Client: The target is an acetyltransferase from the Terrabacteria group.

Target sequence: MAAVEAECFPAAEAASESDLRARFEVFSEHFWVLEADGQLVAFINGLATDSPVIFDDLYENPQAHTRHGAYQTVFGINTRPAYRGRGYASILIEHLIKQARSQQRSGVILTCKKELIPFYQKLGFELDGVSESTHGGAVWHDMTLHL

Starting minibinder: GRYVYQLFRIRIREGGEESVLDTALRFNVENPGDVVAISRDYPAEYVNTPEARKVEPTTYTLREFLRILEEKKFIKNKDVAETLMETLRKLIAQ

Structure prediction before any mutation:
Amino acid sequence: MAAVEAECFPAAEAASESDLRARFEVFSEHFWVLEADGQLVAFINGLATDSPVIFDDLYENPQAHTRHGAYQTVFGINTRPAYRGRGYASILIEHLIKQARSQQRSGVILTCKKELIPFYQKLGFELDGVSESTHGGAVWHDMTLHL
Amino acid sequence: GRYVYQLFRIRIREGGEESVLDTALRFNVENPGDVVAISRDYPAEYVNTPEARKVEPTTYTLREFLRILEEKKFIKNKDVAETLMETLRKLIAQ
């Protein structure tokens, strides 16, 4: 249970260095980095949008970022291999949720692989259905946390 | 302790010239009211939390911030700074 690293969706499996760089250039304030015991161990990122549904263009087009958008997305959580299984992904996603609430957003949206649905449901996310996204050739499941 | 850093890359355009400022907010995981701004070029209007708006900024670029963290041992020194710099080089900078 605590060993499950939350891969919320395709970006963890398909995001290139150039994709992440392009994102940081546009919405750096939606990058959160975790330090534990003096080590930078993980980070999370995702743009804000008025779309209640994630679609492939959001991953590919950082300019879709809408600073005051109703929804905070989660594109990916990356944990350094040596630090996986310690609950660090949970710390980051819970921080992102807290930030979205303090920013008065309507919700947090993500898409994830089937095996991660229970993890996000425990955090209060509701399953919306199979995603239209075919990123990475996998089946993705859209989830929403209403704030 | 454990800390979450929110990263900011702020672009300011004046007279047709663009300036880029890198900064961060540090949130204490174990003490949520403990928020520190890590940059002198941190304009308050870009901060989205009431707690962060009350913090006096320490102004540094992201590179200067990482170097200061190493020199001042705010994060356990060069392994942390090198890891973040490597990650950023692979992701966004250099």

Consultant: Every structure and outcome here is computed rather than measured, with each effect inferred by comparing predicted interfaces.

Client: The first round is R9W. On the binder's first strand, Arg9 forms a salt bridge with target Glu25, lies against Phe24 and makes a backbone hydrogen bond to Ser28. Is it tolerated?

Consultant: No, predicted affinity falls sharply, and no reliable complex emerges. Tryptophan is bulky and uncharged, so losing the salt bridge is a plausible cause.

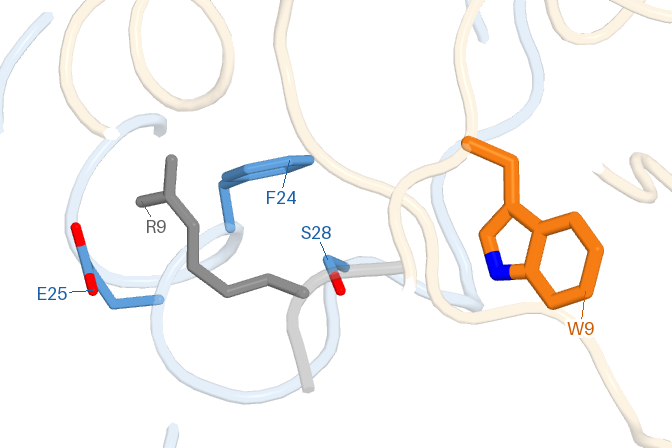
R9W overlaid near target Phe24, Glu25 and Ser28, with the old side chain gray, the new one orange and target residues blue. Throughout, dashed lines are the polar contacts of just the one model drawn; the discussion ignores those that don't recur across predictions.

Client: Binder Tyr5, on that strand, pairs its backbone with target Val33 and both touches and hydrogen-bonds to Glu35. Does Y5M bind more tightly or more loosely?

Consultant: Far more loosely, by prediction, with no dependable placement. Methionine lacks the ring and hydroxyl that probably suit Glu35.

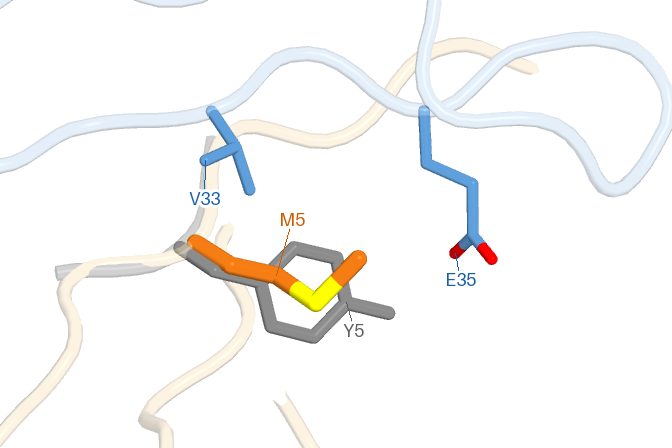
Y5M near target Val33 and Glu35.

Client: Evaluate L7M with R11L. Binder Leu7 touches target Phe24 and Val33 and pairs its backbone with Glu29 and Phe31, while binder Arg11 salt-bridges to target Glu25.

Consultant: A much worse predicted binder, without a credible pose. Leucine cannot replace Arg11's charge, but the two mutations can't be judged separately here.

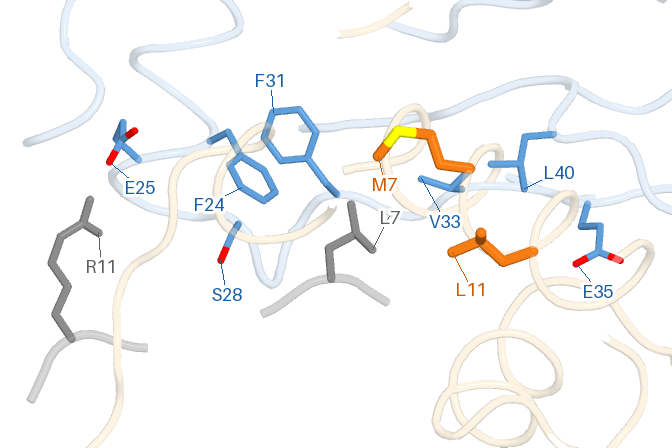
L7M and R11L overlaid near target Phe24, Glu25, Phe31 and Val33.

Client: Is Y3F with R11F tolerated? Binder Tyr3 rests on target Glu35 and pairs with its backbone, and Arg11 holds Glu25.

Consultant: No, computed affinity drops steeply and the placement is uncertain. Removing Arg11 is common to this round and the previous one, which makes it a suspect.

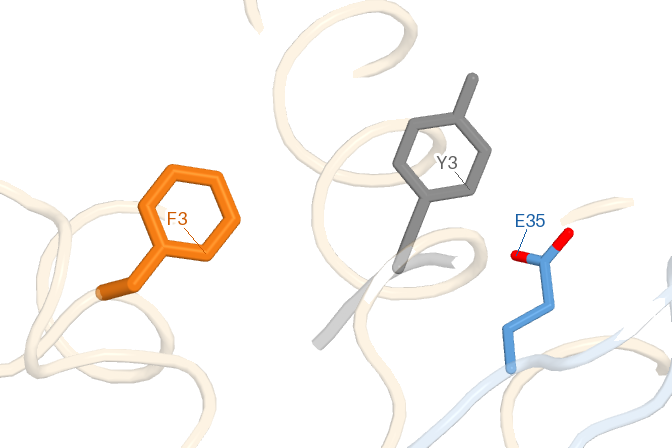
Y3F overlaid near target Glu35.

Client: Binder Leu62, in the second helix, grazes target Phe24, and Val80, in the third, has no lasting contact. Is L62P with V80K tighter or looser?

Consultant: Tighter in the prediction, so it becomes the working design. Pro62 makes no consistent contact, while Lys80 touches target Glu29 and hydrogen-bonds to Glu25's backbone. The binder shifts, and its Arg9 gains a salt bridge with target Glu5. Either mutation could be responsible.

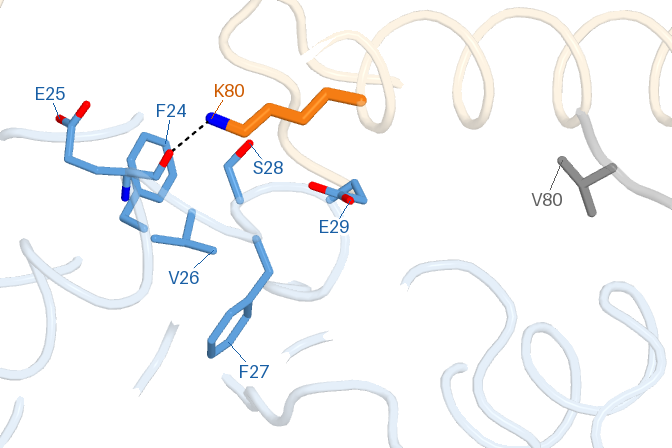
V80K, with the old binder overlaid on the new pose, near target Glu25, Ser28 and Glu29.

Client: Evaluate L7M with P57I. Binder Leu7 now touches target Val4 and Phe24, and Pro57 sits in a loop with no regular target contact.

Consultant: A far worse binder as modelled, with no trustworthy pose. Methionine might fit poorly, or the loop might need proline's rigidity.

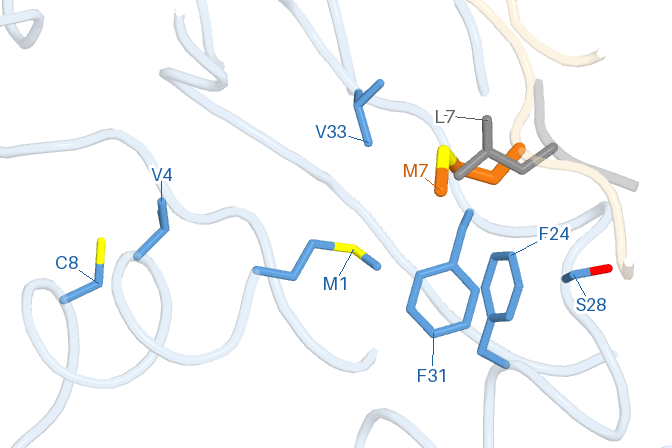
L7M near target Val4, Phe24 and Val33.

Client: Binder Phe27, on the second strand, leans on target His95. Is F27I tolerated?

Consultant: Yes, and predicted affinity even improves, so it joins the working design. Ile27 only brushes His95. Binder Asn48 reaches target Arg21, and binder Asp22 no longer sits close to the like-charged target Glu5. The smaller side chain may let the binder settle better.

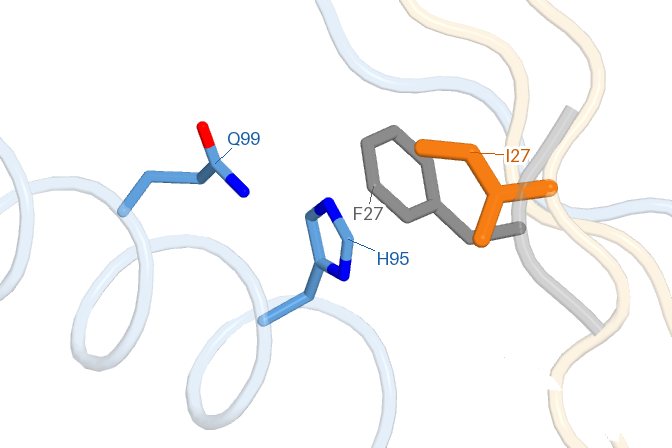
F27I near target His95 and Gln99.

Client: Binder Asp79, in the third helix, lies against target Arg67. Is D79W tighter or looser?

Consultant: Looser, according to the prediction. Trp79 touches target His65 and Arg67, but binder Leu7 loses its backbone bond to target Phe31, and the Asn48 contact goes. The ring may disturb the strand pairing, and it removes a negative charge beside arginine.

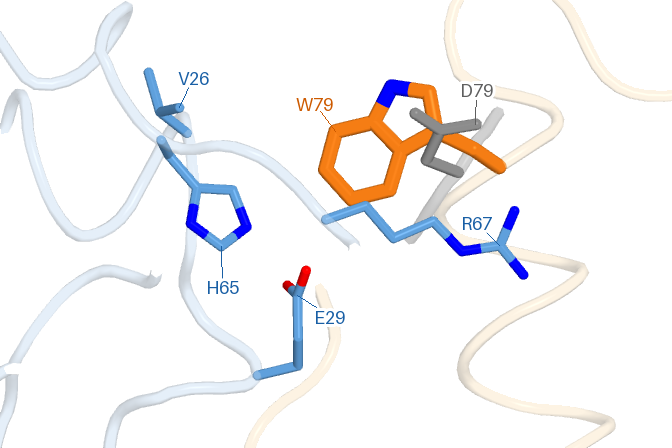
D79W near target His65 and Arg67.

Client: Evaluate K80V. Binder Lys80 hydrogen-bonds to target Ser28 and the Glu25 backbone, and touches Glu29.

Consultant: A better predicted binder, and the new working design. The restored valine keeps only the Glu29 contact, so the contacts don't explain the gain. It does suggest that Pro62 mattered more than Lys80 earlier.

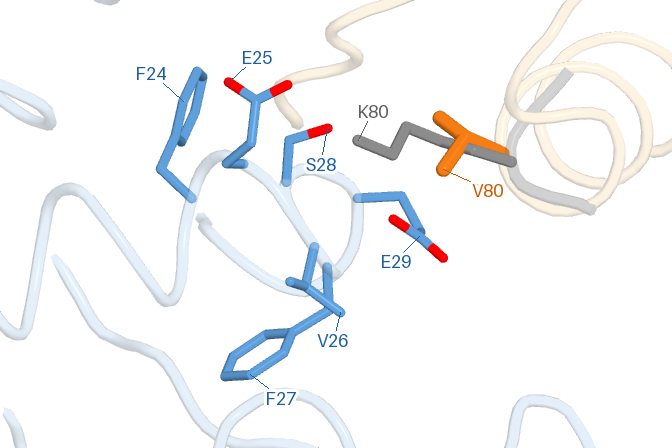
K80V near target Glu25, Ser28 and Glu29.

Client: Is V80I tolerated, given that binder Val80 rests on target Glu29?

Consultant: Yes, with predicted affinity about unchanged. Ile80 touches the same residue, so the extra carbon seems to add little. Val80 stays.

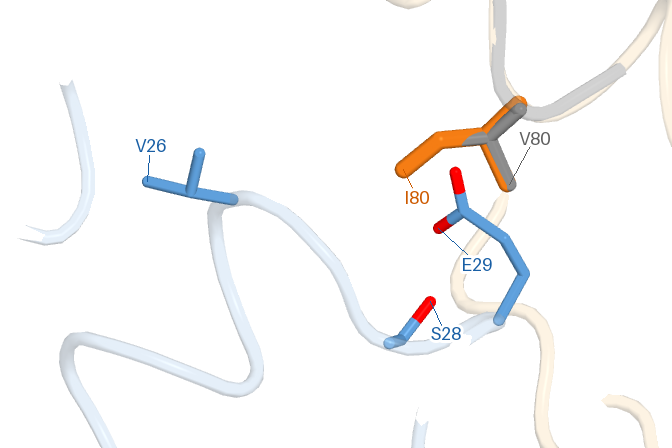
V80I near target Val26, Ser28 and Glu29.

Client: On the binder's second strand, Asp22 touches target Phe9 near the like-charged Glu13, and Ile27 skims His95. Is D22N with I27M tighter or looser?

Consultant: Much looser, as computed. Asn22 loses steady contact, Met27 presses on His95, and binder Asn48 leaves target Arg21. A longer side chain at 27 may undo isoleucine's benefit, though Asn22 could also contribute.

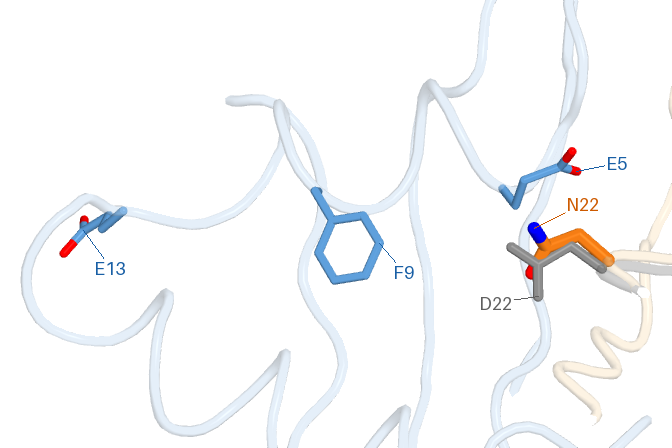
D22N near target Glu5, Phe9 and Glu13.

Client: Evaluate L7M alone. Binder Leu7 now nestles against target Phe24, Phe31 and Val33, with backbone bonds to Glu29 and Phe31.

Consultant: Equivalent in the prediction, so Leu7 stays. Met7 keeps all those contacts, as befits a flexible hydrophobic residue. That points toward R11L and P57I in the earlier pairs, although the surrounding design has since changed.

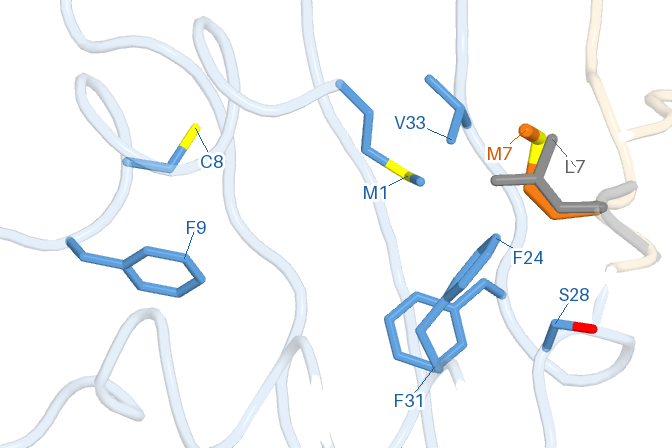
L7M near target Phe24, Phe31 and Val33.

Client: Is L7F with F8I tolerated? Binder Leu7 occupies that hydrophobic patch, and its neighbor Phe8 lies on target Glu29.

Consultant: No, much of the predicted affinity is lost. Phe7 still touches the patch but loses the backbone bonds, and Ile8 hardly reaches Glu29. The binder shifts, and its Arg9 lets go of target Phe24 and Glu25. A rigid ring at 7 may pry the strand away, but Ile8 could share the blame.

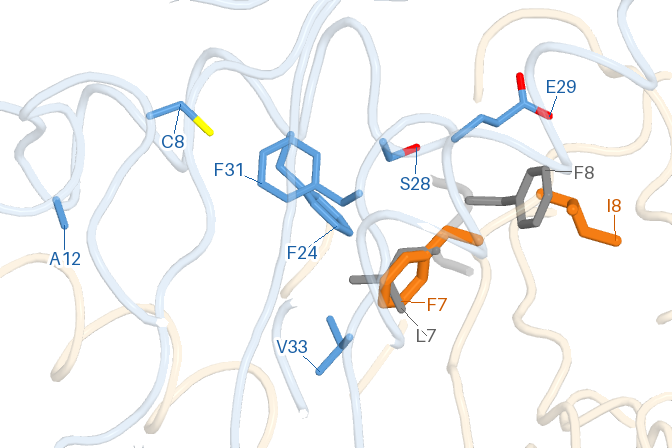
L7F and F8I near target Phe24, Glu29, Phe31 and Val33.

Client: Binder Asn48, in a loop, touches target Arg21. Is N48W tighter or looser?

Consultant: Neither; it is predicted to bind about as well, so Asn48 stays. Trp48 keeps Arg21, reaches target Phe24 and hydrogen-bonds to Glu25, yet the added contacts bring no clear benefit.

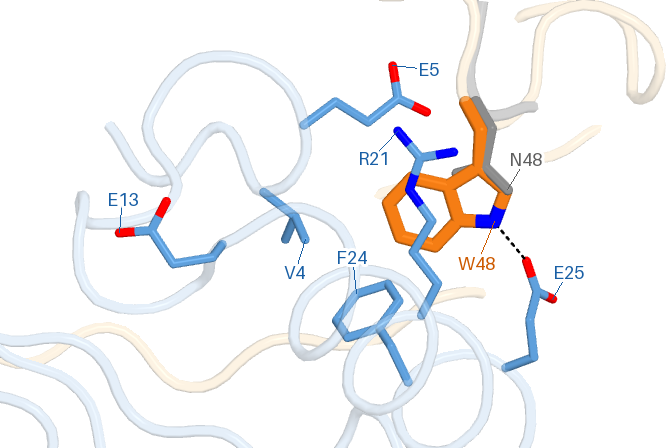
N48W near target Arg21, Phe24 and Glu25.

Client: Evaluate Y3F alone, where binder Tyr3 rests on target Glu35 and pairs with its backbone.

Consultant: Equivalent as modelled, and Tyr3 stays. Phe3 preserves both interactions, so the hydroxyl looks dispensable. This adds to the suspicion that losing Arg11 caused the earlier drop.

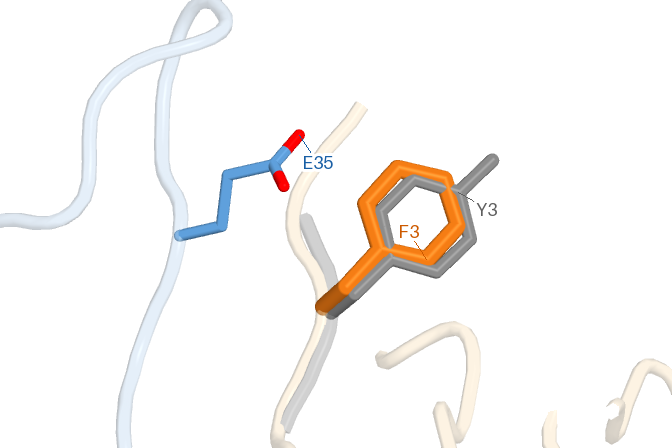
Y3F near target Glu35.

Client: Is D22S tolerated? Binder Asp22 still sits by target Phe9 and Glu13.

Consultant: Yes, with computed affinity about the same, so Asp22 stays. Ser22 trades those contacts for a hydrogen bond to target Glu5. The negative charge seems neither essential nor very costly.

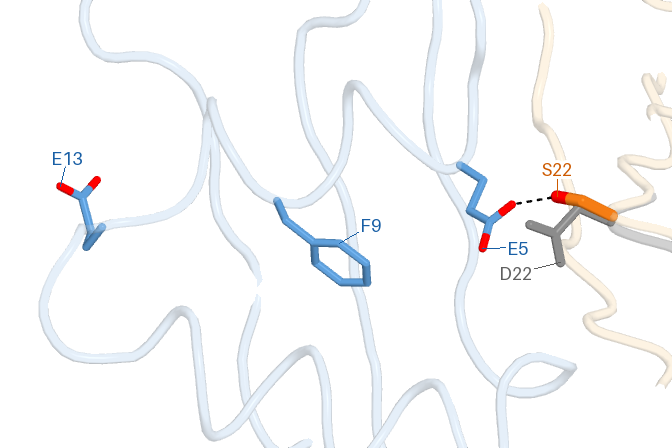
D22S near target Glu5, Phe9 and Glu13.

Client: Binder Gly1, at the chain's tip, lightly touches target Glu35, Ala36 and Asp37. Is G1H tighter or looser?

Consultant: Neither, by prediction, and Gly1 stays. His1 only grazes Glu35, so this end probably contributes little.

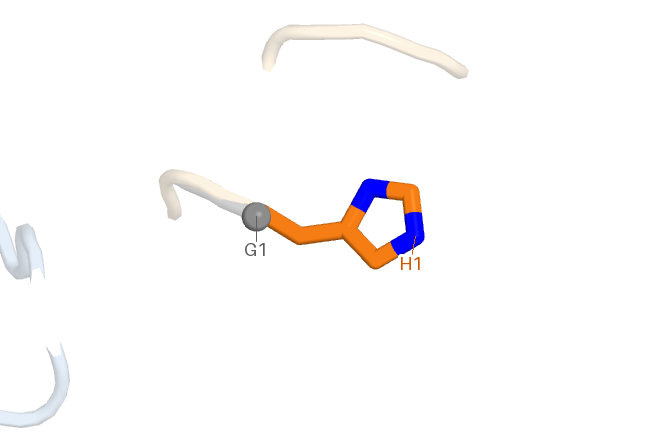
G1H, with no target residue close enough to be drawn.

Client: Which design comes out best overall?

Consultant: The one carrying F27I and L62P, with Val80 as at the start. Its modelled interface is confident, and it is predicted to bind far better than the starting design.

Final sequence: GRYVYQLFRIRIREGGEESVLDTALRINVENPGDVVAISRDYPAEYVNTPEARKVEPTTYTPREFLRILEEKKFIKNKDVAETLMETLRKLIAQ

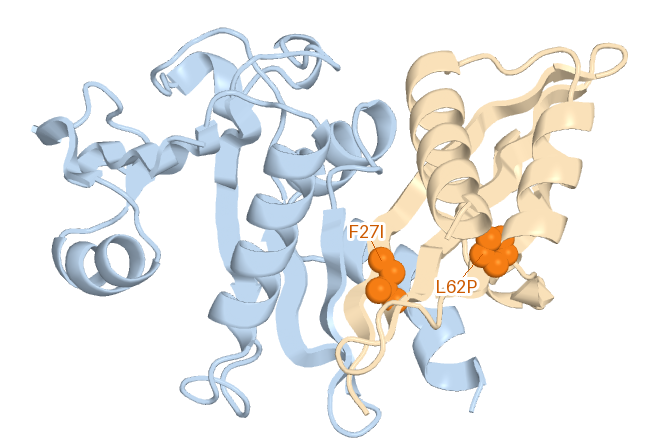
The final complex, with the target pale blue, the binder pale orange and side chains that differ from the start as orange spheres.

Client: What does this target want from a binder?

Consultant: The predictions favor a first strand whose backbone, at binder positions 3, 5 and 7, pairs with target Glu35, Val33, Phe31 and Glu29. Position 3 takes tyrosine or phenylalanine, position 5 prefers tyrosine to methionine, and position 7 suits leucine or methionine against target Phe24, Phe31 and Val33. Binder Arg9 and probably Arg11 supply the positive charge that target Glu25 favors.

Elsewhere on the binder, they favor isoleucine at 27, valine or isoleucine at 80, aspartate at 79 facing target Arg67, and probably proline at 62. Positions 1, 22 and 48 show some freedom. They disfavor hydrophobic replacements for those arginines, tryptophan at 79 and, less certainly, a ring at 7 or losing Phe8 or Pro57. Extra contacts alone are not expected to help, least of all when they cost strand pairing.